Side-chain substitutions in a minibinder against a bacterial DUF362 domain-containing protein

The site on this bacterial DUF362 domain-containing protein posed a problem of mixed chemistry. Formed largely by loops, it placed arginines and lysines among aromatic, aliphatic and small polar side chains, so a binder had to cover nonpolar surface while compensating polar groups for the water they lost. All structures and binding outcomes described here were computed rather than measured.

Target sequence: MNYHPITRRESIKKLLRISGGLALTGAMTWPFQKTISAWAGSTNKKFIVEGIGQNHEYSVKALAGKVFEAAGGIQKFVSKQDVVVIKPNISWARSPDLAATTNPEVLEAVVELCQEAGAKKIRIADHTIHDARRCFAITGAGMVAKKTGADLVYPRSSLMRNMKLRGHRLDVWPVFLPLVEADKVINLPVAKVHSLSGLTLGMKNWIGAVGGRRSALHQDIHLTIVDLAQFFNPTITLIDATRIMVSNGPSGGSRSDVAVSNRLILSDDPVAADAKASGLFNFRPQDIGFIRLGEKWGLGTTEFQKLHQHKVII

Starting binder, with 63 residues and three helices: MMSRAELWREAFKLLDELEEEAEETGTDFDNPDELYDRRVREVARRFGLDEEEAEYIVENYLE

Predicted complex (target, then binder):
């Protein structure tokens, strides 16, 4: 399948230009897209990059940079003048060493890479469970925003918009507007266990991108996760596995729940990213319902070894 | 005595009721920490759990 990195938002913009009566342009763009696809055909295969820090003194920022280099550089995913929204998991007012939330060093590195690509605006958005001001302060996301100039988006009811998800389970649902209005969306989950879903990885991170009643989300959690992952469909996923919570997730609370893993996993296939990450917890991809369902419904592949694989060690 | 599965189902029903109340009053955006603490207290009280046990259930419901 020829996968073009056009977001749902970019597709809408292109449709509007075509509606201006550009039949010749339409014909040109169709053969032109074939020519571009043929030229890029050797590079259309999806990829997965695993970054590994050799020791506990490695630079997380350097590792993130090298991981994106191996994927073809940040400019492959983020264009000049883009509005970029980064979706970390910062749901809990927990310190970063507890691995309940995305490592602020990873978050900072991604913001800086987006700035290097010339993004017009970079926003950090999450519908936190604890109070957002406390979460921003305690997780370090607030300091990242202050250092870099990235915009912290506070969750508010006025930023939730009912939209048709056209999911298997969810039809109309309130979604966090910044994530659908952005030109590019970067999913930046932290890898951790979860009692209901087994794991909290990239596809599950979209639970923090919606409003509405959580009761409806949990009635069939794996189906819900896949519906949301299909709808949000990020530009790219970077799984933070620098520290992973291996017990008592999703919020933990003890350093004894944390293993140092020194890893980052980057992919444009959200199923492959989660499948690779599941091995860090000694799960097979098929052991995790939303990973299995994601593959079944065409969101990606659990056979990440068949993608363009890269490993970066520093 | 309830099984773990029965306990979680009943606790989730209670949390569903509290979620409806919070949505109707808007407290999920105005006072998220108080709402969180109330969820933990109500689960603990209803099912005879200590705070840590109740919080574990609530955390898995919310995230």
């Amino acid at each position: 399948m020829n996968y073009h990195p056009i977001t749902r938002r970019e597709s809408i913009k292109k449709l509007l230009r075509i509606s201006g009566g550009l039949a010749l342009t339409g014909a040109m763009t169709w053969p032109f897209q074939k020519t571009i696809s043929a030229w890029a055909g050797s590079t259309n295969k999806k990829f997965i990059v695993e970054g590994i820090g050799q020791n506990h003194e490695y630079s997380v920022k350097a590792l993130a940079g090298k991981v994106f280099e191996a994927a073809g550089g940040i400019q492959k995913f983020v264009s000049k003048q883009d509005v970029v929204v980064i979706k970390p998991n910062i749901s809990w007012a927990r310190s970063p060493d507890l691995a309940a939330t995305t490592n602020p060093e990873v978050l900072e590195a991604v913001v800086e890479l987006c700035q290097e690509a010339g993004a017009k605006k970079i926003r950090i958005a999450d519908h936190t469970i604890h109070d957002a001001r406390r979460c921003f302060a305690i997780t370090g996301a607030g300091m990242v925003a202050k250092k870099t100039g990235a915009d912290l988006v506070y969750p508010r009811s006025s930023l939730m918009r009912n939209m048709k998800l056209r999911g298997h389970r969810l039809d109309v649902w309130p979604v966090f507007l910044p994530l659908v209005e952005a030109d590019k969306v970067i999913n930046l989950p932290v890898a951790k266990v979860h009692s209901l879903s087994g794991l909290t990885l990239g596809m599950k991170n979209w639970i923090g991108a919606v409003g509405g009643r959580r009761s409806a989300l949990h009635q069939d959690i794996h189906l819900t996760i896949v519906d949301l992952a299909q709808f949000f469909n990020p530009t790219i996923t970077l799984i933070d596995a620098t520290r992973i919570m291996v017990s008592n997730g999703p919020s933990g609370g003890s350093r004894s729940d944390v293993a140092v893993s020194n890893r980052l996993i980057l992919s444009d296939d959200p199923v492959a990213a989660d499948a690779k990450a599941s091995g860090l917890f000694n799960f097979r991809p098929q052991d995790i319902g939303f990973i299995r369902l994601g593959e079944k419904w065409g969101l990606g592949t659990t056979e990440f070894q068949k993608l363009h694989q890269h490993k970066v060690i520093i | 005595m309830m099984s773990r599965a029965e306990l979680w189902r009943e606790a989730f029903k209670l949390l569903d009721e509290l979620e409806e109340e919070a949505e109707e009053t808007g407290t999920d955006f105005d006072n998220p920490d108080e709402l969180y603490d109330r969820r933990v207290r109500e689960v603990a009280r209803r099912f005879g759990l200590d705070e840590e046990e109740a919080e574990y259930i609530v955390e898995n419901y919310l995230e």

Each variant was built on, and compared with, the best design up to that point, called the working design.

The first variant combined R to E at position 4, F to M at position 12 and E to R at position 55. Predicted binding held, and the starting design was retained. In binder helix 1, R4 had grazed target S195 and F12 had rested on target L196, while E55 in helix 3 had only skimmed target R94. None of the replacements made a lasting contact, although binder N60 gained a backbone hydrogen bond to target H194. The lost contacts may have been minor, or offset by that bond.

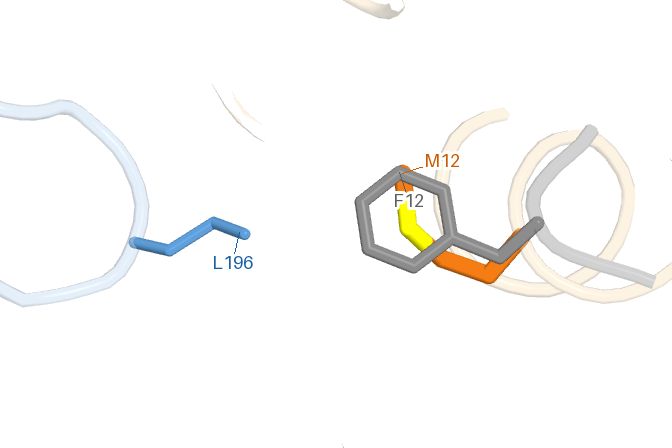
F to M at binder position 12 near target L196, with the old side chain gray, the new one orange and the target blue. Only one of the repeated predictions is pictured each time, with dashes for its possible hydrogen bonds; the text follows the consensus of the predictions, so the two can differ.

With N to Y at position 60, the design ended up a much weaker binder in the prediction. N60, in binder helix 3, had hydrogen-bonded to target H194 and the backbone of S195, lying against both and against L196. The tyrosine variant could not be placed reliably. A compact amide can donate and accept hydrogen bonds close to a loop, and a bulky phenol probably could not reproduce that geometry.

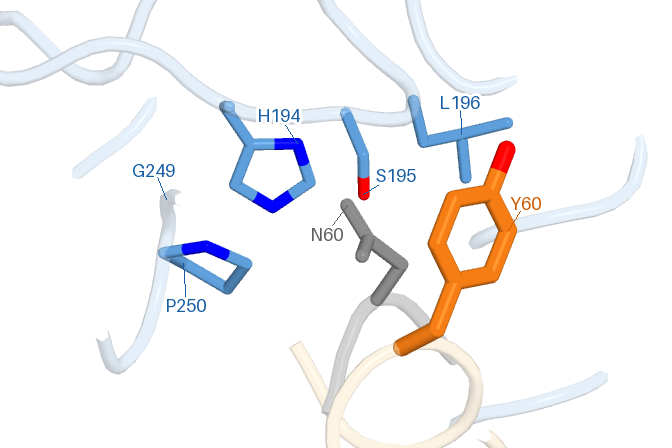
N to Y at binder position 60, with target H194, S195, L196, G249 and P250.

There was reason to expect that N to W at position 60 made binding weaker. Again, no dependable binding arrangement emerged. The results for both aromatic residues suggested that the space beside target H194 and S195 suited a small polar side chain, and the binder kept N60.

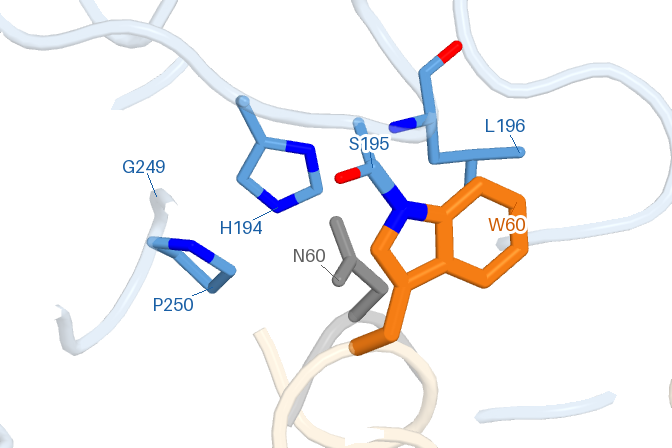
N to W at binder position 60, with target H194, S195, L196, G249 and P250.

E to D at position 59 likely made the design a much tighter binder, and it was carried forward. In binder helix 3, E59 had lain against target W92, P250 and S251, with a hydrogen bond to S251 and a salt bridge to R94. Aspartate, one methylene shorter, kept all of these except the salt bridge. The contacts alone did not explain the gain, though a shorter side chain may have given up less freedom on binding.

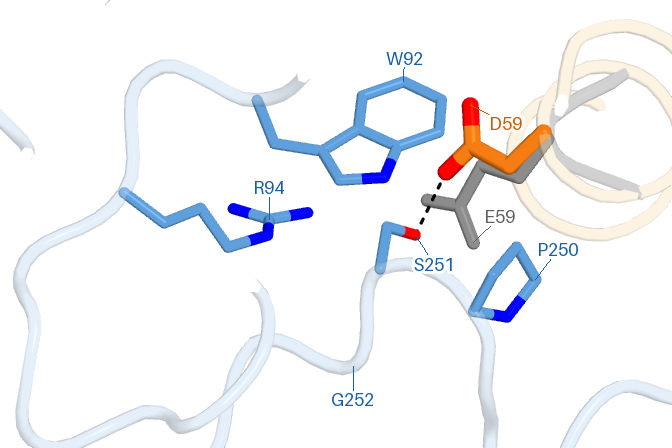
E to D at binder position 59, with target W92, R94, P250 and S251.

With E to K at position 19, E to L at position 23 and L to I at position 62, predicted binding worsened sharply. In binder helix 1, E19 had lain along target R213 and R214, and E23 had formed a salt bridge with R213. Binder L62, in helix 3, had touched target I129 and R214. The new pose was too uncertain to interpret. Removing acids and adding a lysine beside arginines was a plausible cause, but could not be separated from the effect of isoleucine.

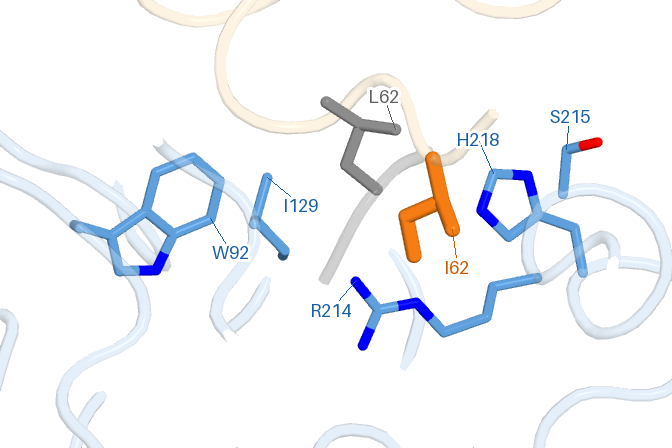
L to I at binder position 62, with target W92, I129, R214, S215 and H218.

After W to T at position 8, E to K at position 23 and F to N at position 29, the modelled binder ended up weaker. In binder helix 1, T8 lost the tryptophan's contact with target L196, and K23 put a positive charge beside target R213 in place of a salt bridge. Binder loop residue F29 had covered target H127, P155, R156, S157 and M160, whereas N29 had no stable partner. Repulsion and lost aromatic surface could each have contributed, and new contacts from binder Y56 and N60 to target S195 did not compensate.

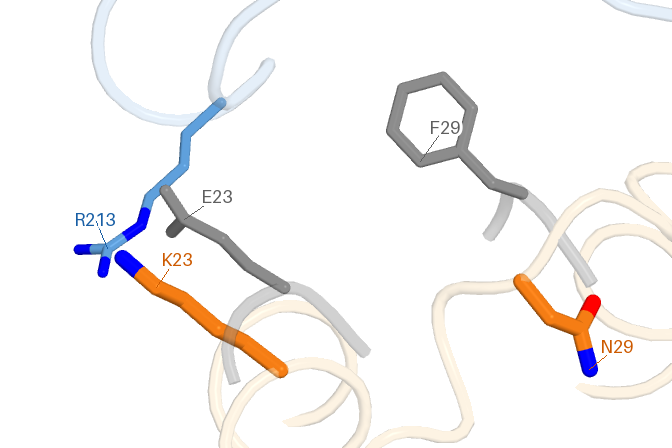
F to N at binder position 29 and E to K at position 23, with target R213 and the old binder overlaid on the new pose.

There was reason to expect that L to E at position 62 made binding much weaker. At the end of binder helix 3, glutamate preserved leucine's contact with target I129 and its backbone hydrogen bond to target R214, and traded packing against that arginine for a salt bridge. Binder W8 and Y61 also gained contacts with target S195 and H218, respectively. Stripping water from a carboxylate beside nonpolar I129 may have cost more than the ion pair returned.

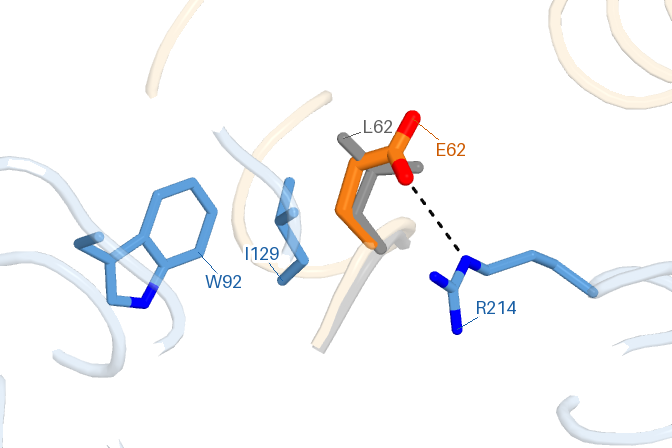
L to E at binder position 62, with target W92, I129 and R214.

Together, Y to R at position 56, D to L at position 59 and E to D at position 63 likely made the design a far looser binder. In binder helix 3, R56 only brushed target N248, where tyrosine had rested, and L59 lacked the hydrogen bond to target S251. At the binder's C terminus, D63 kept the salt bridge to target K192 and added one to K204, but lost glutamate's hydrogen bonds to target N89 and W92. Binder W8 also left target L196, and binder E20 lost its salt bridge to target R213. Lost hydrogen bonds may have mattered, but no single substitution could be blamed.

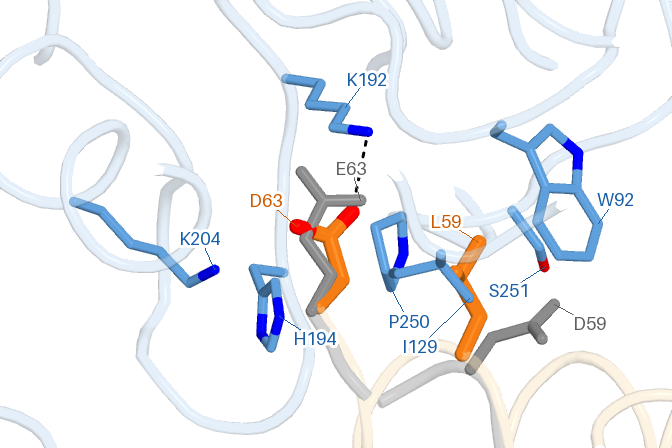
E to D at binder position 63 and D to L at position 59, with target W92, K192, K204, P250 and S251.

With A to P at position 5, E to I at position 20 and Y to H at position 56, predicted binding improved, and all three entered the working design. Binder H56 stayed against target N248 and added a hydrogen bond to target S195, a pairing suited to its small polar ring. In binder helix 1, position 5 remained out of steady contact, while I20 gave up the salt bridge to target R213 and scarcely reached it. Binder W8 and Y61 gained contacts with target S195 and H218, respectively. Histidine offered a plausible explanation, but was never tested alone.

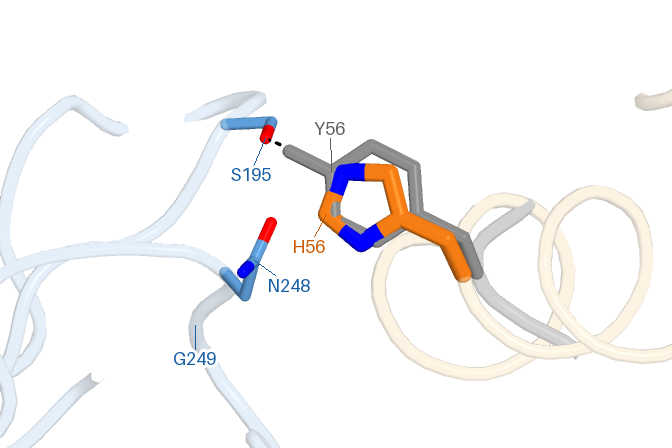
Y to H at binder position 56, with target S195, N248 and G249.

With D to F at position 16, the design ended up a weaker predicted binder. Both side chains, in binder helix 1, lay against target S215, and the variant added hydrogen bonds from binder E19 and Y61 to that serine. These contacts did not account for the decline, although a large hydrophobic ring may have been poorly matched to such polar surroundings.

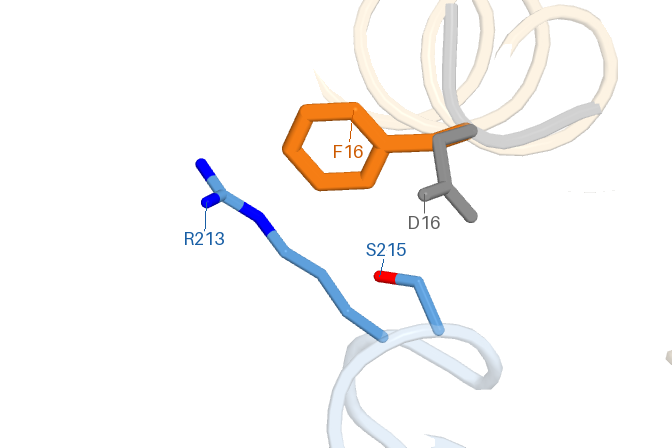
D to F at binder position 16, with target R213 and S215.

D to E at position 30 was expected to make binding neither stronger nor weaker, and it was not adopted. Neither acid in this binder loop engaged the target consistently, so extra length with the same charge presumably changed little.

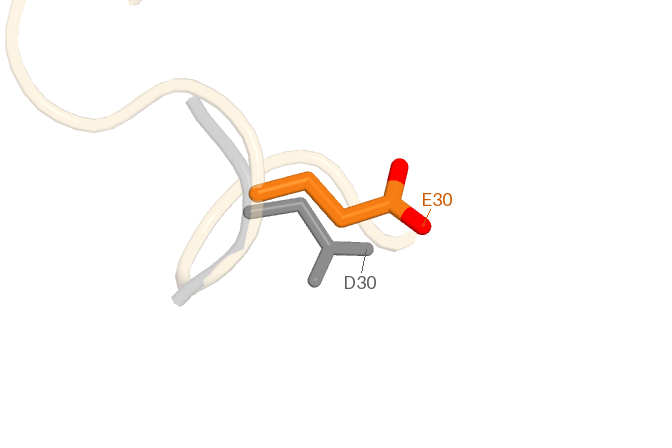
D to E at binder position 30, with no target residue close enough to draw.

E to M at position 63 likely made the design a looser binder. The binder's terminal glutamate had hydrogen-bonded to target N89 and W92 and paired with K192. Methionine lost those interactions, although it lay against target W92, I129 and I207 and its backbone hydrogen-bonded to H194 and K204. Taken with the earlier aspartate variant, which carried other changes, this suggested that the site favored both the charge and the reach of glutamate.

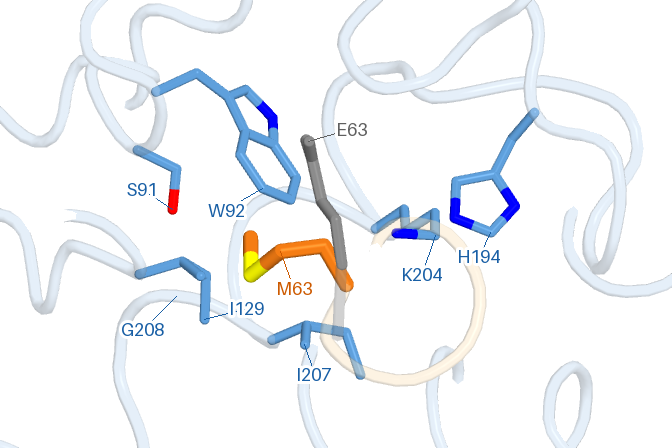
E to M at binder position 63, with target W92, I129, H194, K204 and I207.

With F to W at position 29, computed binding improved, and the substitution joined the working design. From the binder loop, tryptophan met the same target residues as phenylalanine had: H127, P155, R156, S157 and M160. Since it found no new partner, the larger indole may simply have covered this patch more fully. That reading also fitted the loss of contact with the smaller asparagine.

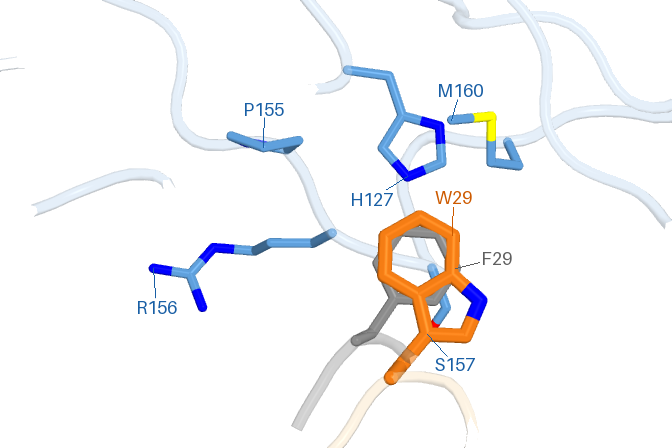
F to W at binder position 29, with target H127, P155, R156, S157 and M160.

When D to E at position 30 was tried again, now beside binder W29, the variant ended up with about the same predicted binding as the working design. The loop position still had no persistent target partner, and D30 was retained.

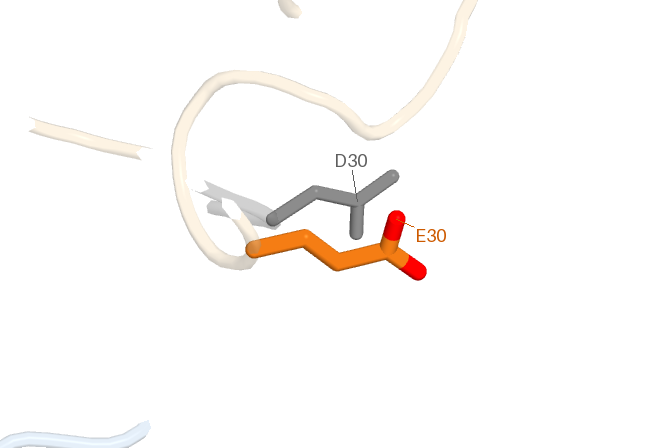
D to E at binder position 30, with no target residue near enough to show.

There was reason to expect that M to L at position 2 left binding essentially unchanged. Neither hydrophobic side chain, in the binder's N-terminal loop, stayed in contact with the target, and M2 was kept.

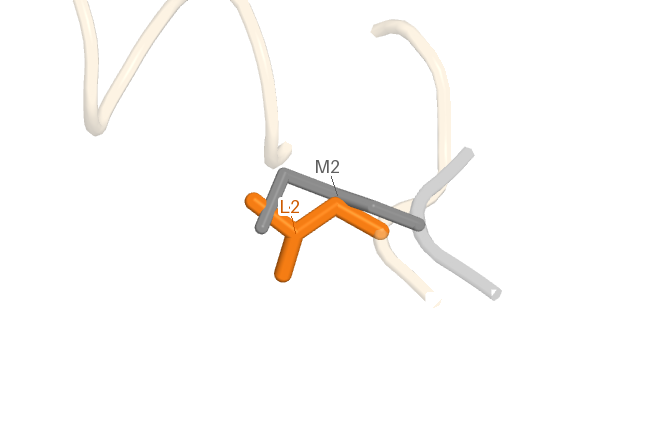
M to L at binder position 2, with no target residue within drawing range.

The best design overall carried A to P at position 5, E to I at position 20, F to W at position 29, Y to H at position 56 and E to D at position 59. It was predicted to bind far better than the starting design, and its interface was modelled with confidence.

Final sequence: MMSRPELWREAFKLLDELEIEAEETGTDWDNPDELYDRRVREVARRFGLDEEEAEHIVDNYLE

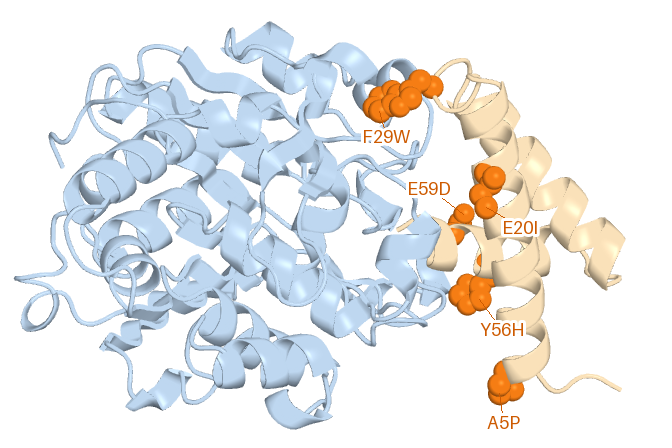
The final complex, with the target pale blue, the binder pale orange and side chains differing from the start as orange spheres.

Overall, the predictions favored closely fitted polar side chains toward the binder's C terminus: a short aspartate at position 59 against target S251, a compact asparagine at 60 against target H194 and S195, and a longer glutamate at 63 reaching target N89, W92 and K192. Histidine at binder position 56, beside target S195, was favored as part of a combination. Nonpolar side chains were preferred at binder position 62, where leucine met target I129, and at 29, where tryptophan covered the patch around target P155. Acids at binder positions 19 and 23 appeared to suit target R213 and R214, although that evidence came from combined substitutions.

The predictions disfavored aromatic residues at binder positions 16 and 60, an acid at 62, methionine at 63 and, less certainly, positive charge facing the target's arginines. Conservative changes at binder positions 2 and 30 made little difference. Salt bridges alone were a poor guide to predicted binding, which rose when one was lost at binder position 59 and fell when one was gained at 62.